A protein surface that mixes exposed hydrophobic side chains with charges of both signs poses a double problem: a binder has to cover the nonpolar groups while offering the polar ones something in exchange for the water they lose. The site considered here was of this kind. It lay on an antitoxin SocA-like Panacea domain-containing protein from Anaerobiospirillum, and the binder was an antibody Fv with a heavy chain (HC) and a light chain (LC).

The target sequence, possibly one domain of the protein, was: MREIFFSSSKVLTYIIKRCYLKGYHINQAKAQRLLYCSYGSIMALFDMRLTDERPITWEAGPIFPRALFDHMHHQLNFTDQQNPLEQRMYPPAIIYVINQTVDNFACMPASELNQFLTAPGTPWFIESSQGENLGVIMGDELIRQYFLQNVVNPNAYNGPSMEISISGVNGNSNTWA

The starting design was: VH: EVKLVESEGGLVQPGSSMKFSCTASGFTFSKFYMAWVRQVPGKGLEWVANINHDGSITDYLDSLKSRFIISRDNAKNILYLQMSSLKSEDTATYYCARNVLPNLFQYWGQGTTLTVSS VL: DIVMTQSQKFMSTSVGDRVSVTCKASQNIYSFLAWYQQKPGQSPKALIYSASRRFSGVPDRFTGSGSGTDFTLTINNVQSEDLAYFCQQYLSSPATFGGGTKLEIK

Structure prediction before any mutation:
Amino acid sequence: MREIFFSSSKVLTYIIKRCYLKGYHINQAKAQRLLYCSYGSIMALFDMRLTDERPITWEAGPIFPRALFDHMHHQLNFTDQQNPLEQRMYPPAIIYVINQTVDNFACMPASELNQFLTAPGTPWFIESSQGENLGVIMGDELIRQYFLQNVVNPNAYNGPSMEISISGVNGNSNTWA
Amino acid sequence: EVKLVESEGGLVQPGSSMKFSCTASGFTFSKFYMAWVRQVPGKGLEWVANINHDGSITDYLDSLKSRFIISRDNAKNILYLQMSSLKSEDTATYYCARNVLPNLFQYWGQGTTLTVSS
Amino acid sequence: DIVMTQSQKFMSTSVGDRVSVTCKASQNIYSFLAWYQQKPGQSPKALIYSASRRFSGVPDRFTGSGSGTDFTLTINNVQSEDLAYFCQQYLSSPATFGGGTKLEIK
């Protein structure tokens, strides 16, 4: 059974579109932070990699290089009807978590969001050695643990089940008693 | 201290093959994109190939991609460049580089010279 | 491909001078521009990224400026070992370099 990985650029495109739809202010740096927050939340809740590239350490925080360059180079396709996040070929839980993540973090001032993601103890702070080491692939387990402890609570998760059947049933294999 | 050391260069005839290696130390090799960049006499610096941290993504200068293969061995901390069907225009000093972004090269090795002549 | 042009191949200067090395991109590269130094018998060393930011350990006598298509590396207090400077765009693949500017030190 394959893990579902989305193009980082297509996830970023979806995030930007939601910000526009919801009236959230967004720029290139904030879009990268929201993508990272979605990446970490999905990792923490479902133990899955959201995107086909991993975030790296950069000056002001984590970035997804291909998604950043596609954004800066005007290569994001906001009318792409083949974007998997706009189709019904993915677990509903993924889009639910992305939407919740964007809605929770997009209202924060960019400086406050940056401080949250780069403060001592964060994956960025550790992996970059306090900003001295750029271009480092950020470790998924470090991200997962940070988001479990500081961002999401799996026990309070009230969204759709991550389970997806090939037969098209969004099953609730709820193991809660 | 970041250190990148390329294998010995050489003089080869057109049509030959050659493989360069680059031994990395002083950093966690498996966490970085790596690259090869060559310095062609009279033409200057020319990017050859990039490889991501686990080798799953490679990129090449279009004119070289049918003849050159970039690879890495993360267990041994070695970057490789396999070159085949060598031509005189491949004569250059080849540098191993550690990327800070996929197209941005922060640390460079000492370089190794390939001469392709009949 | 994005063509990087350094129109001056050689520049005459003296130790202690202030010189400016220019670089022009064939299209807008925003600030995705790096500068490298190559001294005699040595490999390139990264100096500047994001057009104006120094890599760690680079002396402040090196300053970068510009955006879009026109970029400048300013070198204060030129030293006898300063030889060649290359610009490079990293906006898109293939990464491309300028032809270089060699300082001829009197």

All structures and judgements of binding were predicted by computation, and none was measured. Numbering ran sequentially along each chain, without an antibody scheme. Each candidate was made from the best design so far, called the template, and compared with it.

The first candidate changed HC Leu101 to Ile in CDR-H3, where the leucine lay against target Trp58 and Phe69. It was expected to be a weaker binder, and the starting design remained the template. The variant could not be placed on the target with confidence, so its contacts were unknown. Isoleucine branches closer to the backbone than leucine does, and that shape may have fitted poorly beside the aromatic rings.

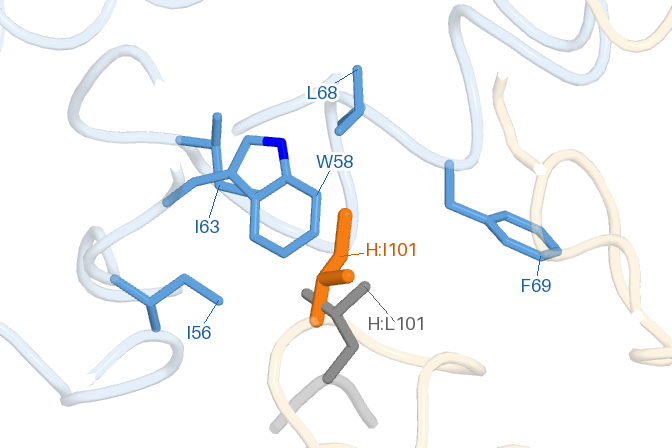
HC Leu101 to Ile, with the old side chain in gray, the new one in orange, and target Ile56, Trp58, Ile63, Leu68 and Phe69 in blue. The close-ups each come from a single predicted structure, whose polar contacts are dashed; a bond that most other predictions lack is treated as absent in the text.

In CDR-H2, HC His53 to Trp replaced a residue that touched target Arg54 and Ile137 and formed a hydrogen bond with the arginine. The predicted effect was negative, and the mutation was dropped. No reliable binding geometry emerged, although the bulk of an indole could plausibly have crowded this position.

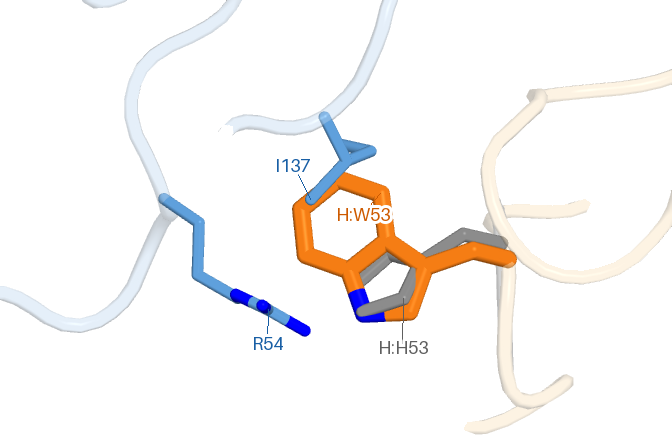
HC His53 to Trp, overlaid on the earlier design's pose beside target Arg54 and Ile137.

The mutation LC Leu91 to Tyr altered a CDR-L3 residue that rested on target His73. It was expected to enhance affinity greatly, and this candidate became the template. The tyrosine contacted both Met72 and His73 of the target and made a backbone hydrogen bond with His73. Elsewhere, HC Leu101 lost its contact with target Phe69, and LC Tyr30 lost a hydrogen bond to target His74. The new polar link to His73, perhaps helped by the broader packing, apparently outweighed these losses.

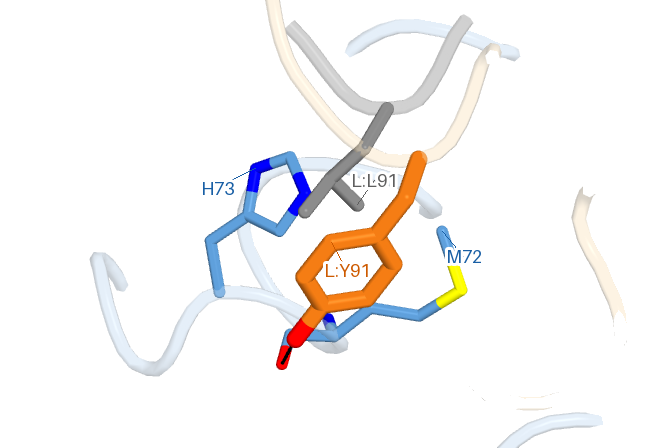
LC Leu91 to Tyr, shown with target Met72 and His73.

At the adjacent position, LC Ser92 to Thr enlarged a residue that only grazed target His73. The candidate was expected to be a weaker binder, so serine stayed. The threonine settled against target Phe69, an added contact that did not explain the decline. Its branched side chain may have been awkward for the loop to accommodate.

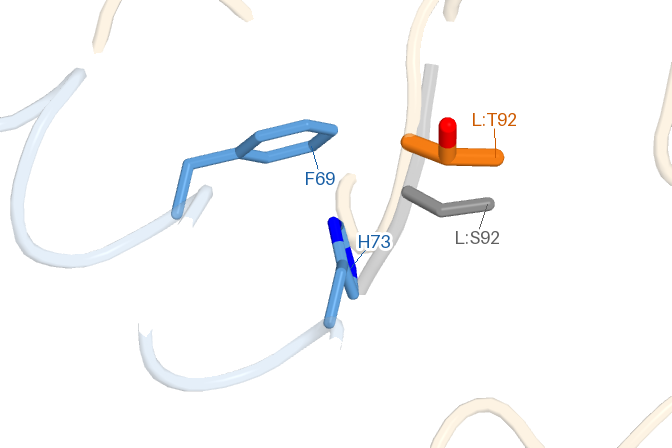
LC Ser92 to Thr, with target Phe69 and His73 nearby.

LC Tyr91 to Thr then removed the recently introduced tyrosine, which touched target Met72 and His73 and had the backbone hydrogen bond to the latter. The predicted effect was roughly neutral, and the template kept tyrosine. Threonine gave up the packing but still formed a hydrogen bond with His73, while HC Tyr33 gained a contact with target Ile137. Tyrosine and threonine thus shared a polar link that leucine had lacked, suggesting that this link mattered more than the ring, though the new HC contact may also have compensated.

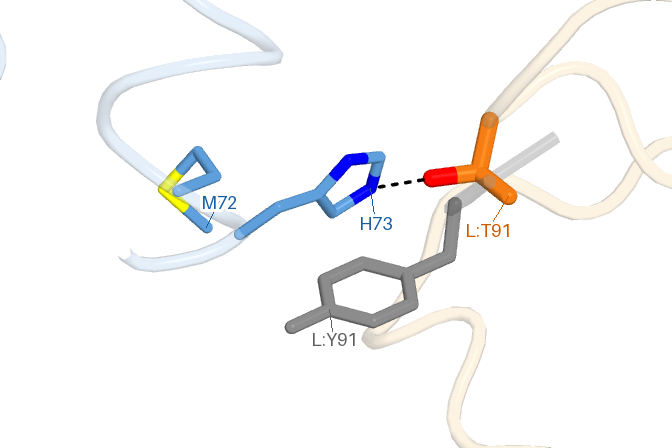
LC Tyr91 to Thr, beside target Met72 and His73.

Another candidate carried HC Val100 to Leu in CDR-H3, where the valine nestled against target Trp58 and Leu134. This mutation was expected to reduce affinity sharply and was discarded. The modelled complex was too uncertain for new contacts to be assigned. Since both residues are hydrophobic, the likely difficulty was steric, with the longer, differently branched leucine unable to occupy the space that valine filled.

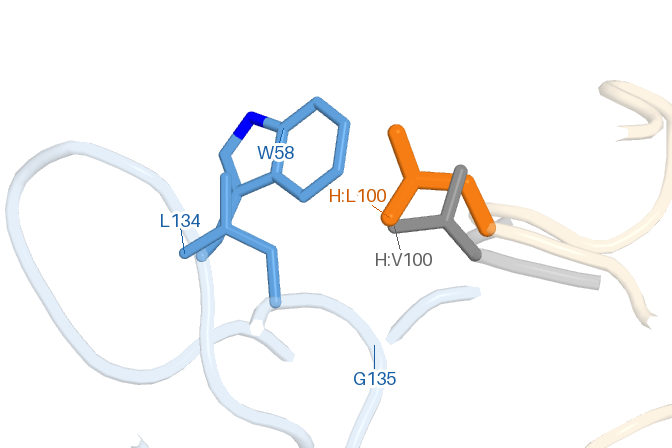
HC Val100 to Leu, among target Trp58, Leu134 and Gly135.

In CDR-L1, LC Phe32 to Tyr added a hydroxyl to a ring that lay on target Met72. The resulting Fv was expected to be a stronger binder and was adopted as the template. Tyrosine made the same contact with Met72, so the contacts offered no explanation. A more polar ring edge may simply have suited the surroundings.

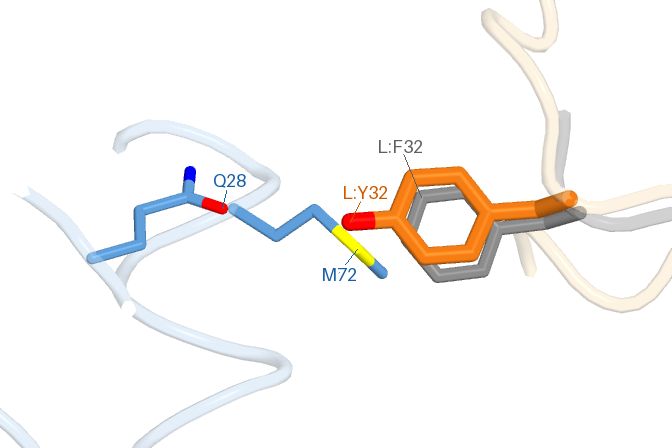
LC Phe32 to Tyr, shown with target Gln28 and Met72.

LC Ser93 to Tyr placed a large side chain in CDR-L3, where serine had made only marginal contact with target Phe69. The predicted effect was positive, and the mutation was carried forward. In this model the tyrosine also did little more than brush Phe69. Bringing two aromatic rings near each other may have helped, but the contacts did not establish it.

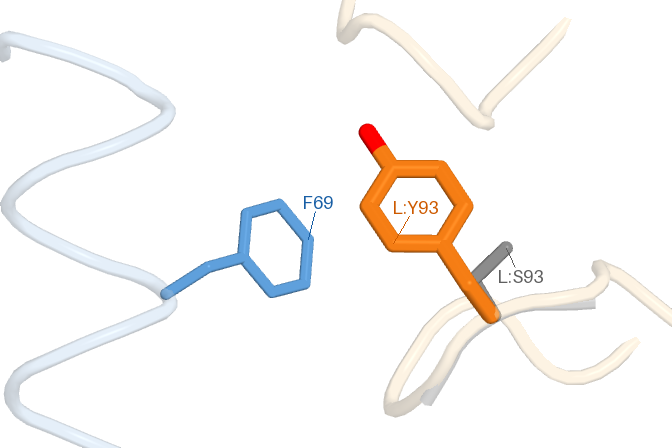
LC Ser93 to Tyr, near target Phe69.

In the same loop, LC Tyr90 to Leu changed a residue that had no consistent contact with the target. It was expected to reduce affinity, and tyrosine was retained. Leucine likewise found no lasting partner on the target. The effect was therefore probably indirect, perhaps because the aromatic ring helped to support CDR-L3 within the Fv.

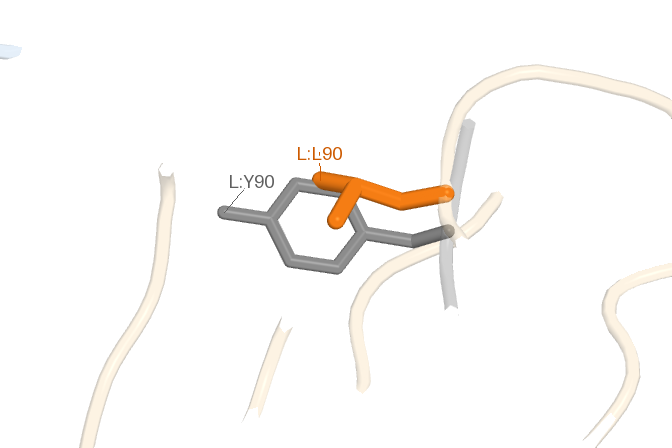
LC Tyr90 to Leu, with no target residue close enough to be drawn.

The mutation LC Arg53 to Gln removed a positive charge from CDR-L2, where the arginine formed a salt bridge with target Glu59. Predicted affinity was essentially unchanged, and the template stayed as it was. Glutamine scarcely reached Glu59, which implied that the ion pair contributed little overall, as often happens when water can solvate the separated charges well.

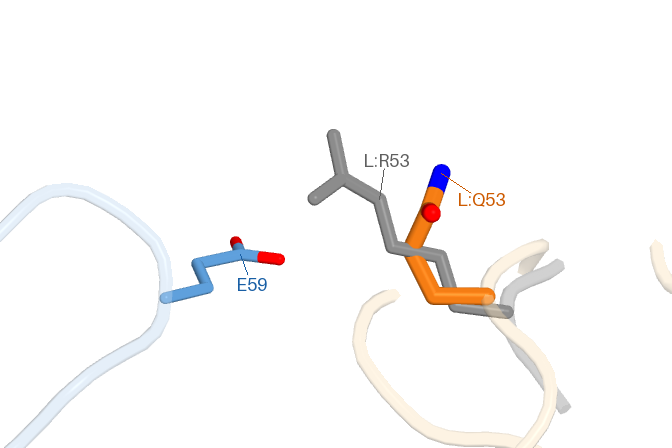
LC Arg53 to Gln, beside target Glu59.

HC Lys31 to Glu reversed a charge in CDR-H1. The lysine formed a salt bridge with target Glu127, leaned on target Val136 and shared a backbone-to-backbone hydrogen bond with target Ile137. This candidate was expected to be a far weaker binder and was set aside. Glutamate preserved both the packing and the backbone bond, but brought a negative charge close to Glu127. The exchange of attraction for repulsion was the most likely cause.

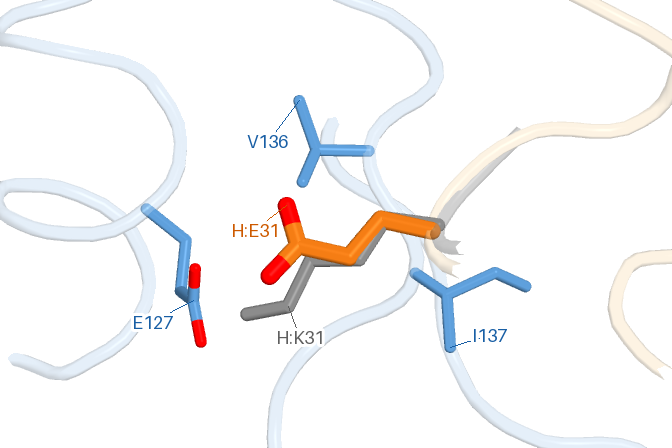
HC Lys31 to Glu, shown with target Glu127, Val136 and Ile137.

HC His53 to Asp revisited CDR-H2, where the histidine in the current template lay against target Arg54 and Ile137. The mutation was expected to enhance affinity and entered the template. Aspartate kept the Ile137 contact and formed a salt bridge with Arg54. In addition, HC Asp54 now paired with the same arginine, and HC Ile57 came to rest on target Glu53. A compact anion seemed to complement the arginine better than either histidine or the bulky tryptophan, and may have let more of the loop approach the target.

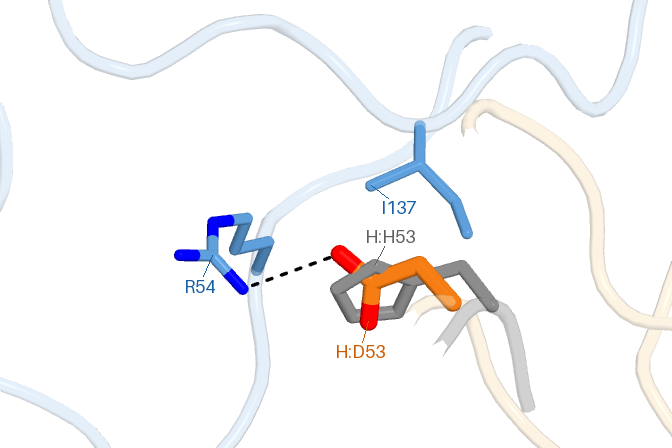
HC His53 to Asp, beside target Arg54 and Ile137.

In CDR-H3, HC Leu104 to Met exchanged a residue that lay at the very edge of contact with target Trp58. The candidate was expected to bind about as well as the template, which kept its leucine. The flexible methionine made fuller contact with Trp58, and LC Ser56 gained a hydrogen bond to target Glu132, yet these additions brought no evident net benefit.

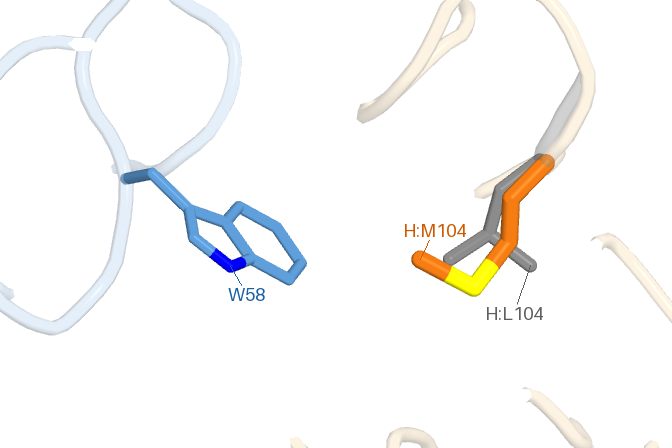
HC Leu104 to Met, near target Trp58.

HC Tyr33 to Phe took the hydroxyl from a CDR-H1 ring that rested on target Ile137. Here the predicted effect was negative, and tyrosine remained. Phenylalanine still contacted Ile137, leaving the difference unexplained by the contacts. The hydroxyl may have served a polar role within the antibody or toward solvent.

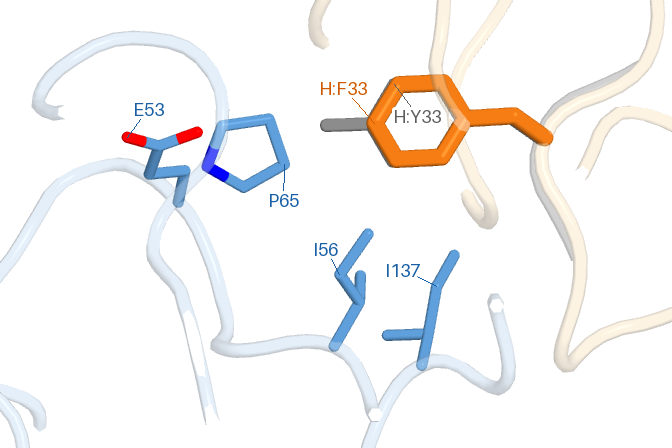
HC Tyr33 to Phe, among target Glu53, Ile56, Pro65 and Ile137.

LC Tyr93 to Phe made the same chemical change in CDR-L3, where the tyrosine by now lay properly against target Phe69. No appreciable change in affinity was predicted, and the template was left alone. Phenylalanine maintained the Phe69 contact, which suggested that the earlier gain over serine had come from the aromatic ring and owed little to the hydroxyl.

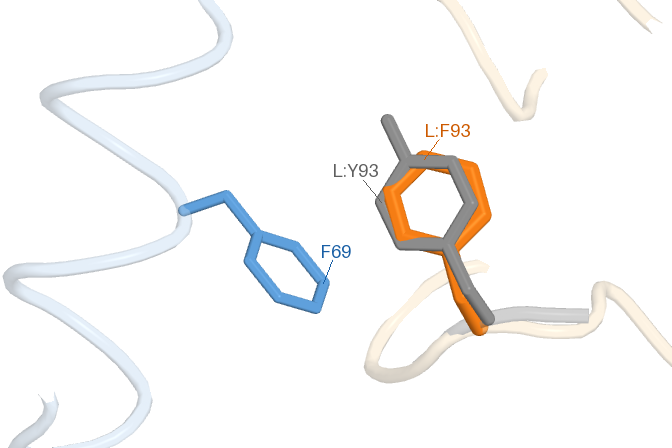
LC Tyr93 to Phe, beside target Phe69.

LC Tyr32 to Phe restored the starting residue in CDR-L1, replacing a tyrosine in contact with target Met72. The reverted Fv was expected to be a weaker binder, so tyrosine was kept. The Met72 contact again persisted and gave no clue to the cause. Nevertheless, the forward and reverse mutations agreed across different templates, strengthening the inference that the hydroxyl was useful here.

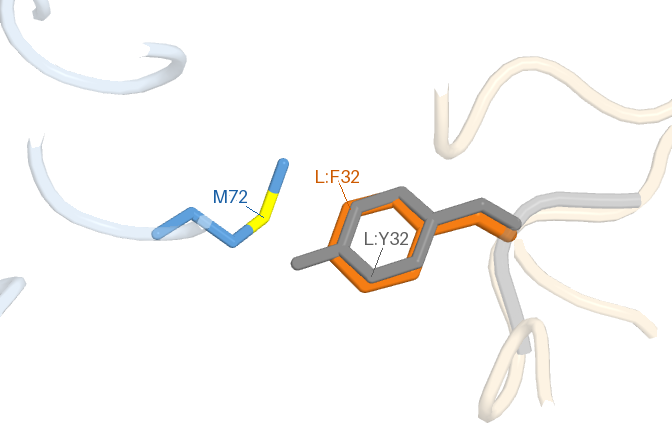
LC Tyr32 to Phe, shown with target Met72.

The best design overall combined HC His53 to Asp with LC Phe32 to Tyr, LC Leu91 to Tyr and LC Ser93 to Tyr. It was expected to be a far stronger binder than the starting Fv, and its interface was predicted with confidence.

Its sequence was: VH: EVKLVESEGGLVQPGSSMKFSCTASGFTFSKFYMAWVRQVPGKGLEWVANINDDGSITDYLDSLKSRFIISRDNAKNILYLQMSSLKSEDTATYYCARNVLPNLFQYWGQGTTLTVSS VL: DIVMTQSQKFMSTSVGDRVSVTCKASQNIYSYLAWYQQKPGQSPKALIYSASRRFSGVPDRFTGSGSGTDFTLTINNVQSEDLAYFCQQYYSYPATFGGGTKLEIK

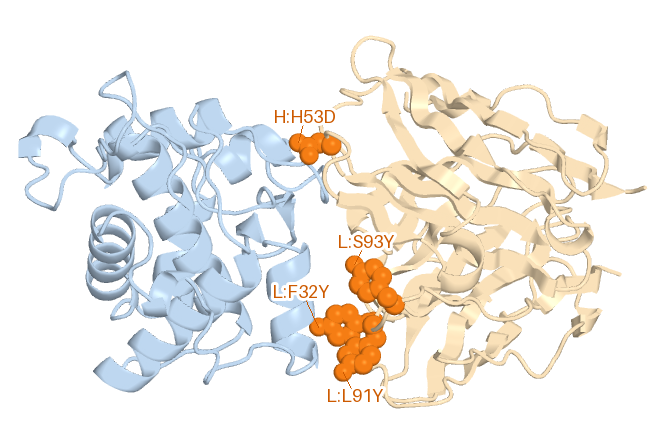
The whole final complex, with the target in pale blue, the binder in pale orange and the side chains that differ from the start as orange spheres.

Taken together, the predictions favored a closely fitted hydrophobic contact flanked by complementary charges. HC Val100 and HC Leu101 covered target Trp58, with HC Pro102 on target Pro65, and even conservative replacements of the first two were disfavored. Target Glu127 called for a positive partner in HC Lys31, and target Arg54 for a small acidic one in HC Asp53, joined by HC Asp54. The salt bridge from LC Arg53 to target Glu59, by contrast, appeared dispensable.

Around target Phe69, Met72 and His73, the predictions favored an aromatic ring at LC position 93, tyrosine at LC position 32, and a residue at LC position 91 that formed a hydrogen bond with His73, as both tyrosine and threonine did. They also favored keeping HC Tyr33, LC Tyr90 and the small LC Ser92. A bulky ring at HC position 53 was best avoided, and the heaviest predicted penalties came from lengthening HC Val100 and from setting a negative charge opposite target Glu127.